The target is ribonuclease P protein component: MGLPKLNRLKSPREFQAVYQRGQRYQSDRLVLRVLWITDKTSNPAPTQFGIAISQKVSKKAVVRNRLKRQIKGAIRVLLPFIAPGAKIVISVRGNVSECQYEHFLRELKKLLIKAKIIYGHTREYFL

The starting binder is a nanobody, numbered sequentially along its chain: EVQLVESGGGLVQAGGSLRLSCVASGINIEGNSLAWYRQPPGNERDWVATIYESMIGYADSVKGRFTVSRDNAKNTLYLQMNSLEPEDTATYYCWDYTNNIWGQGTLVTVSS

Modelled complex:
């Protein structure tokens, strides 16, 4: 099951903007690039996510798609607590071929808290 | 047709209390992720509190002073604000993240 439509990055231009101007955060297995939409509007838009897994991680599409599904699952669990107003690209690093969903959830939560995308939640609340 | 309406704002002295309400119409809020945000004059909109199922989170600046709750039968989200400080002055908005609907806001002014 994919992310809600409101929470999906949709175009190559949006991915490129995040790569070019987003702030980078990393863990053992994940890299986040976070671009805050700083132009004030009446209502900030929901935060949008894109997942980019390079063929350097695996040449097998089935593996890359499995990693994408695991990361999407972790995002979905965290969505109720995610602040609006950002565009985020998530990629992987290191040896992820043996990673479980729980590893991605734990690392993603820590990075989102560090990036202030999840506010007010302590690490104990989700650990 | 679908809307969130905040009420309960007003002028209060530092140390006082207010209770904000956010009444939903056209949607059922049960099971949704609901949040309070606030926008101080001339500043960005800041997160205050979120409630989702049994999970509740608060901004550090309001923890221990503010309590979020909801009444599903009345389709209403609440924010009880105690020990108010001048820096709590802001327009308070409720947000249904699940449906991406914002209220129009209610002004809270805390005077010293």
């Amino acid at each position: 099951m994919g992310l809600p439509k409101l929470n999906r990055l949709k175009s190559p231009r949006e991915f490129q903007a995040v790569y070019q101007r987003g702030q980078r955060y990393q863990s053992d297995r994940l890299v986040l690039r976070v671009l805050w939409i700083t132009d004030k509007t009446s209502n900030p838009a929901p935060t949008q996510f894109g997942i980019a897994i390079s063929q350097k991680v695996s040449k097998k599409a089935v593996v890359r798609n499995r990693l994408k599904r695991q990361i999407k699952g972790a995002i979905r669990v965290l969505l109720p607590f995610i602040a609006p107003g950002a565009k985020i690209v998530i990629s992987v690093r290191g040896n992820v071929s043996e990673c479980q969903y729980e590893h991605f959830l734990r690392e993603l939560k820590k990075l989102l808290i560090k990036a202030k995308i999840i506010y007010g939640h302590t690490r104990e609340y989700f650990l | 047709e679908v809307q969130l309406v905040e009420s309960g704002g007003g002028l209060v002295q530092a140390g006082g209390s207010l209770r904000l309400s956010c009444v939903a119409s056209g949607i059922n809020i049960e099971g949704n992720s609901l949040a309070w945000y606030r926008q101080p004059p001339g500043n960005e909109r800041d997160w205050v509190a979120t409630i989702y199922e049994s999970m509740i989170g608060y901004a550090d600046s309001v923890k221990g002073r503010f309590t979020v709750s909801r009444d599903n039968a009345k389709n209403t989200l609440y924010l009880q604000m105690n020990s108010l400080e001048p820096e709590d002055t802001a327009t308070y908005y409720c947000w249904d993240y699940t449906n991406n609907i914002w209220g129009q806001g209610t002004l809270v002014t805390v005077s010293s």

All structures and binding effects here are computed rather than measured, and may be mistaken.

## Design 1

Problem: What does M55G, in the binder's CDR2, do to the starting template?

Solution: Predicted affinity is lower, so M55 stays. Methionine rests against target F81 and Y125, whereas the glycine design cannot be placed reliably. Losing that hydrophobic cover is the likely cost.

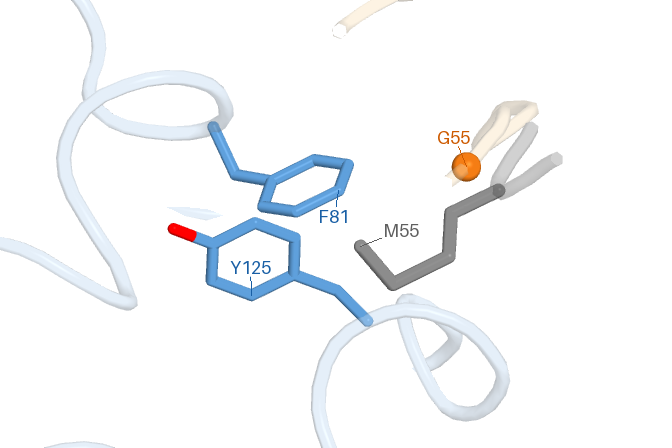
M55G, with the old side chain gray, the new residue orange, and target F81 and Y125 blue. These views use one predicted model apiece and draw its polar contacts as dashes; only those that persist from model to model count as bonds in the text.

## Design 2

Problem: How does the neighbouring replacement I56A fare?

Solution: Predicted binding is essentially unchanged, and the template keeps I56. Its backbone hydrogen bond to target Y125 disappears with alanine, as does the packing of binder T50 against target F81. Neither seems essential.

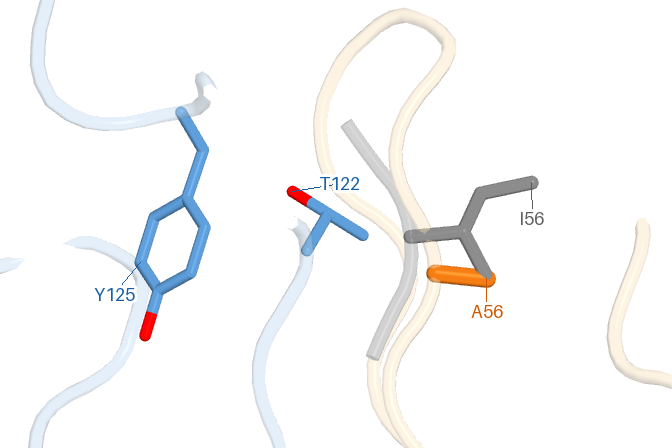
I56A beside target T122 and Y125.

## Design 3

Problem: G57L adds a side chain in CDR2. What follows?

Solution: The modelled interaction gets stronger, and this design becomes the template. Glycine has no lasting target contact, but leucine nestles against target F81, H121 and T122. Filling this space with a nonpolar group apparently outweighs the loss of binder T50's packing on target F81.

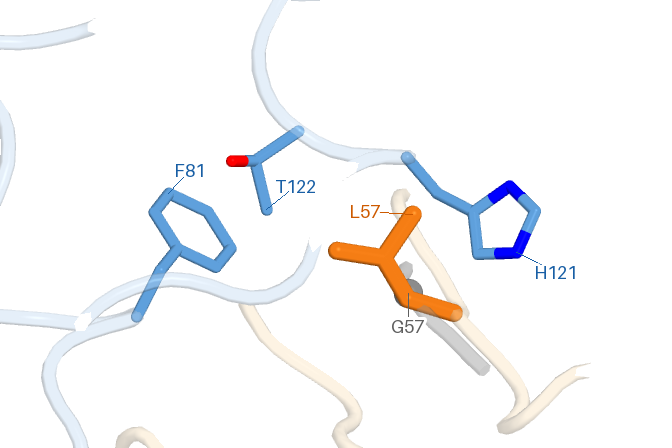
G57L with target F81, H121 and T122.

## Design 4

Problem: What happens when L57Y puts an aromatic ring at that position?

Solution: Predicted binding is sharply reduced, and L57 is retained. Leucine's fit against target F81, H121 and T122 gives way to an uncertain binding arrangement. Tyrosine is probably too large and rigid for the space.

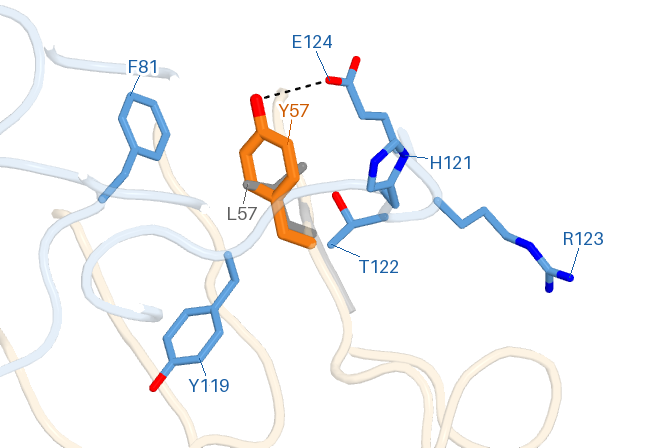
L57Y among target F81, Y119, H121, T122, R123 and E124.

## Design 5

Problem: How does the polar replacement L57Q compare with the template?

Solution: It is a poorer predicted binder, so leucine stays. Glutamine only grazes target F81, Y119, G120 and T122. Together, the variants suggest that position 57 suits a medium-sized hydrophobic side chain.

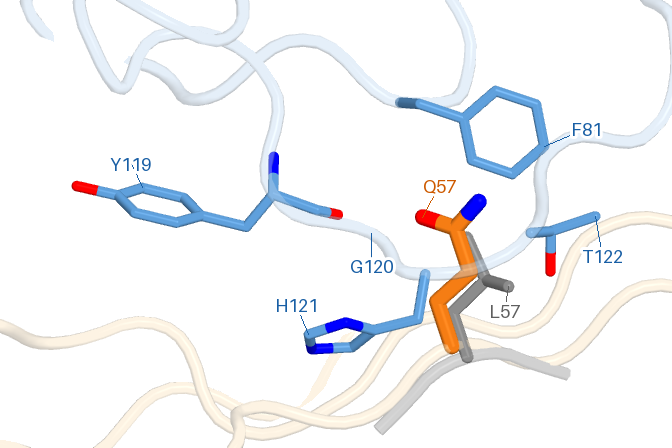
L57Q near target F81, Y119, G120, H121 and T122.

## Design 6

Problem: In CDR1, what is the effect of S33Y?

Solution: Predicted affinity is much lower, and S33 remains. Serine lies against target P80 and hydrogen-bonds to its backbone. With tyrosine the complex has no dependable model, plausibly because a ring cannot fit so close to the target's main chain.

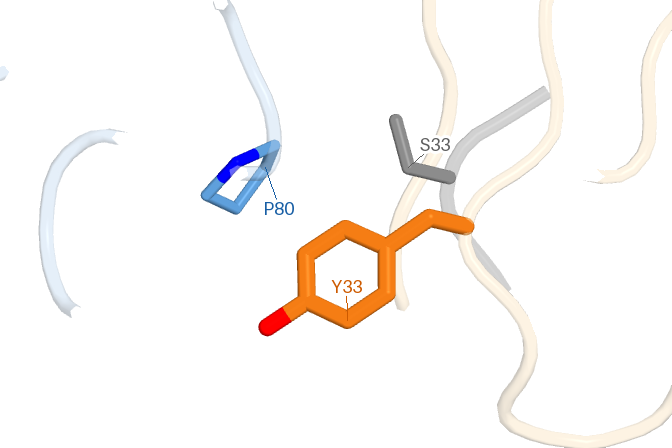
S33Y next to target P80.

## Design 7

Problem: Y52K brings a positive charge into CDR2. How does binding respond?

Solution: The replacement is predicted to weaken binding greatly and is dropped. Tyrosine covers target P80 and F81, while lysine reaches only P80. Hydrogen bonds from binder S33 to target P80 and from binder Y97 to target N7 also vanish, suggesting that the ring steadies the surrounding interface.

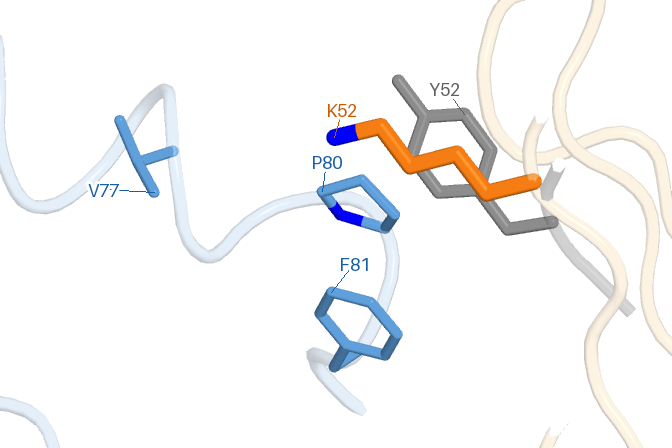
Y52K with target V77, P80 and F81.

## Design 8

Problem: T50V exchanges a hydroxyl for a methyl group in CDR2. What results?

Solution: The modelled interaction gets far weaker, so T50 stays. In the template, threonine merely brushes target P80 and F81, yet the valine design has no reliable placement. The hydroxyl may matter, but these light contacts do not explain so large an effect.

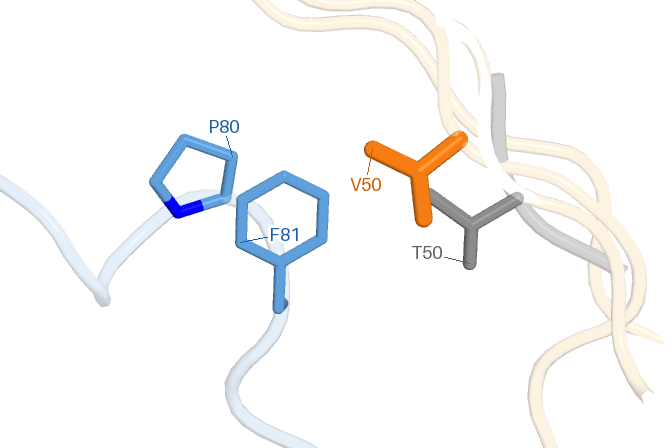
T50V beside target P80 and F81.

## Design 9

Problem: What does T98N do in CDR3?

Solution: Predicted binding is improved, and N98 joins L57 in the template. Neither threonine nor asparagine touches the target consistently, so the contacts offer no explanation. An effect on loop shape is one possibility.

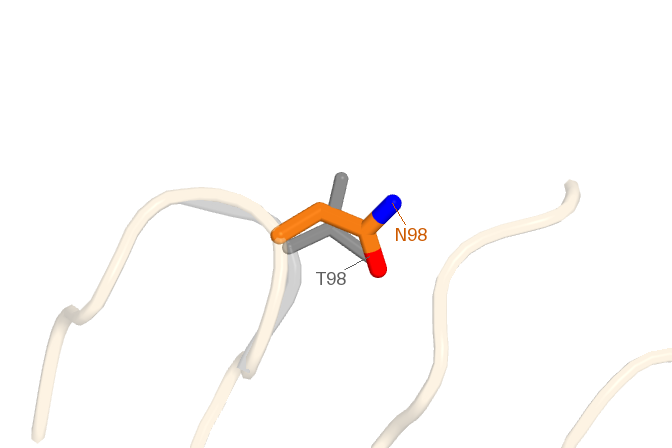
T98N, with no target residue close enough to be drawn.

## Design 10

Problem: Y52H substitutes one ring for another in CDR2. How does it fare?

Solution: Predicted affinity is lower, and Y52 is kept. Histidine still contacts target P80 and F81, while binder Y97 and N100 gain packing against target F81 and L6, respectively. However, binder S33, D60 and Y97 lose their respective hydrogen bonds to target P80, H121 and N7. A ring seems to serve better than lysine, with tyrosine best supporting the nearby bonds.

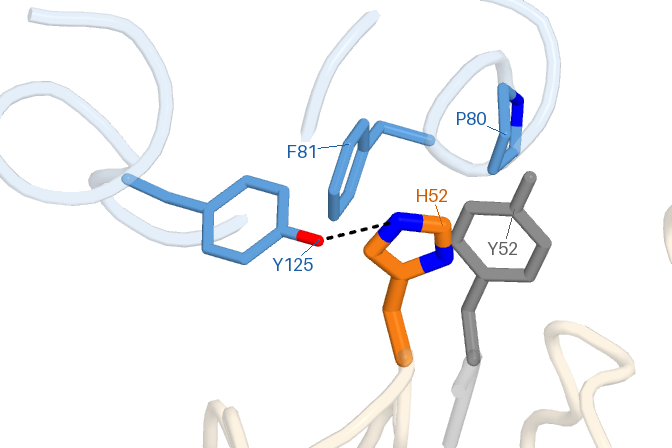
Y52H with target P80, F81 and Y125.

## Design 11

Problem: What comes of S33V in CDR1?

Solution: This is a much poorer predicted binder, so serine remains. Valine lacks the hydroxyl that bonds to the backbone of target P80, and the binder's position becomes uncertain. Taken with the tyrosine result, this points to a need for both small size and hydrogen bonding.

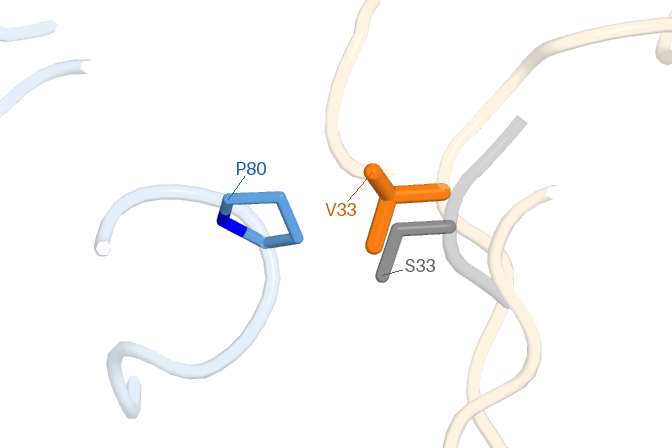
S33V beside target P80.

## Design 12

Problem: Y97N trades a CDR3 ring for a short amide. What is the outcome?

Solution: It is predicted to strengthen binding, and N97 enters the template. Tyrosine hydrogen-bonds to target N7 and leans on target L79 and P80. Asparagine instead bonds to the backbone of both L79 and P80. Matching these main-chain groups appears to be worth more than the ring's contacts.

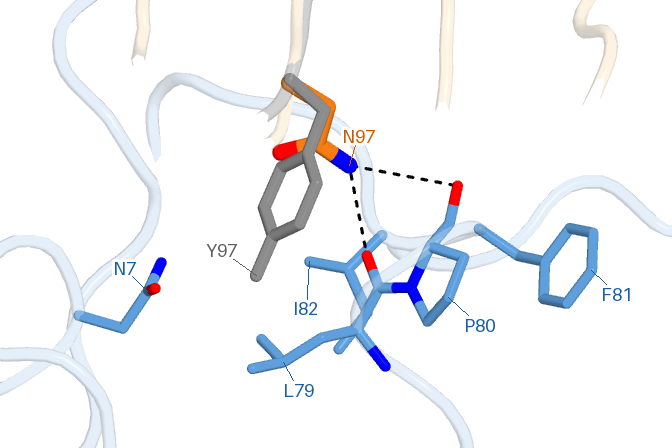
Y97N among target N7, L79, P80, F81 and I82.

## Design 13

Problem: How does W95D, also in CDR3, affect the template?

Solution: Predicted binding is greatly reduced, and W95 stays. Tryptophan lies against target P84, whereas aspartate leaves the complex poorly defined. A broad aromatic face suits a proline ring, and a small charged group probably cannot stand in for it.

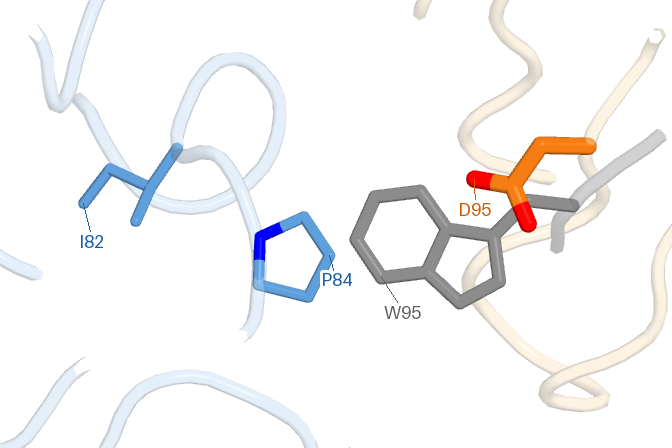
W95D with target I82 and P84.

## Design 14

Problem: What does the CDR2 replacement Y58R do?

Solution: Predicted affinity is about the same, and the template keeps Y58. Tyrosine hydrogen-bonds through its own backbone to target H121, which arginine only skims. Neither that bond nor the ring appears decisive.

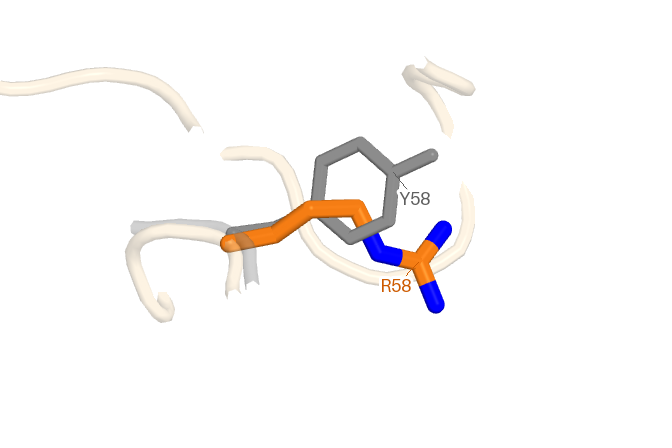
Y58R, with no target residue close enough to be drawn.

## Design 15

Problem: N99R adds a positive charge to CDR3. What follows?

Solution: Predicted binding is practically unchanged, so N99 is retained. Both side chains make only glancing contact with target L6, as might be expected of a tolerant position at the rim.

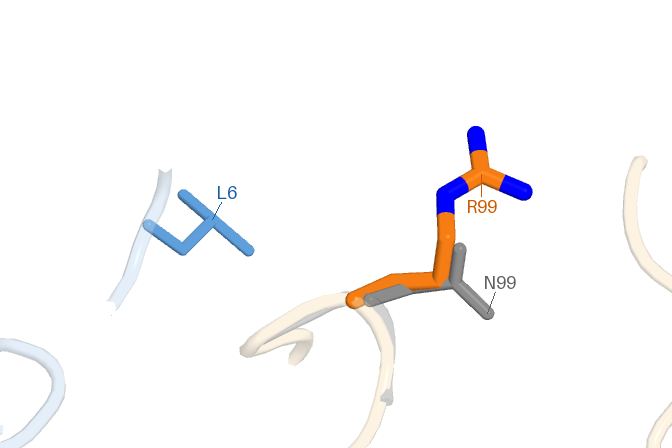
N99R near target L6.

## Design 16

Problem: How does M55L in CDR2 compare with the template?

Solution: The modelled interaction is about as strong, and M55 stays. Methionine now packs against target F81, while leucine meets target Y125 instead. Given the glycine result, a hydrophobic side chain reaching either ring seems sufficient.

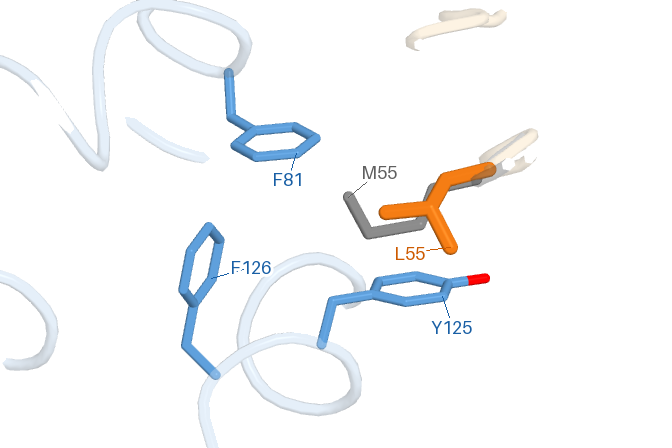
M55L with target F81, Y125 and F126.

## What the predictions favor

The best design carries G57L, Y97N and T98N, and is a far better predicted binder than the start: EVQLVESGGGLVQAGGSLRLSCVASGINIEGNSLAWYRQPPGNERDWVATIYESMILYADSVKGRFTVSRDNAKNTLYLQMNSLEPEDTATYYCWDNNNNIWGQGTLVTVSS

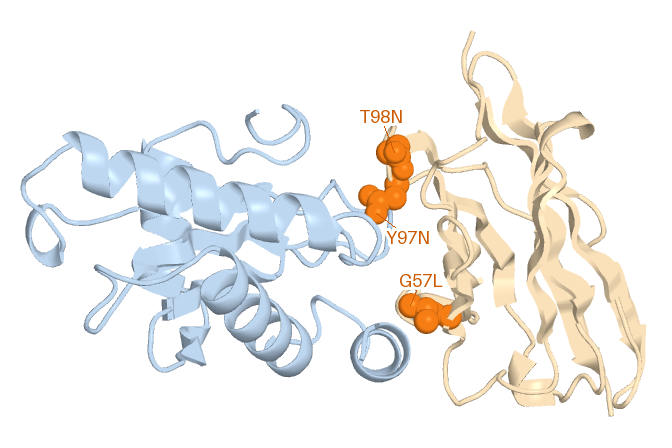
The final complex, with the target pale blue, the binder pale orange and side chains that differ from the start as orange spheres.

The modelled interface centres on target L79 to P84, supported by target Y119 to Y125. Around target P80 and F81, the predictions favor a binder with tyrosine at 52 for packing, and with small polar S33 and N97 for hydrogen bonds to the target's backbone. They favor leucine at 57, which in the final model meets target F81, T122 and Y125, and methionine or leucine at 55. Tryptophan is preferred at 95, covering target P84 alongside the unvaried framework residues Y37 and W102. Binder T50 and N98 are also favored, for reasons the contacts leave open, while positions 56, 58 and 99 tolerate the replacements tried.

In the binder, the predictions argue against added bulk at 33, lysine or histidine at 52, valine at 50, glycine at 55 and aspartate at 95. At 57, they disfavor leaving the space empty or filling it with a polar amide or a large ring.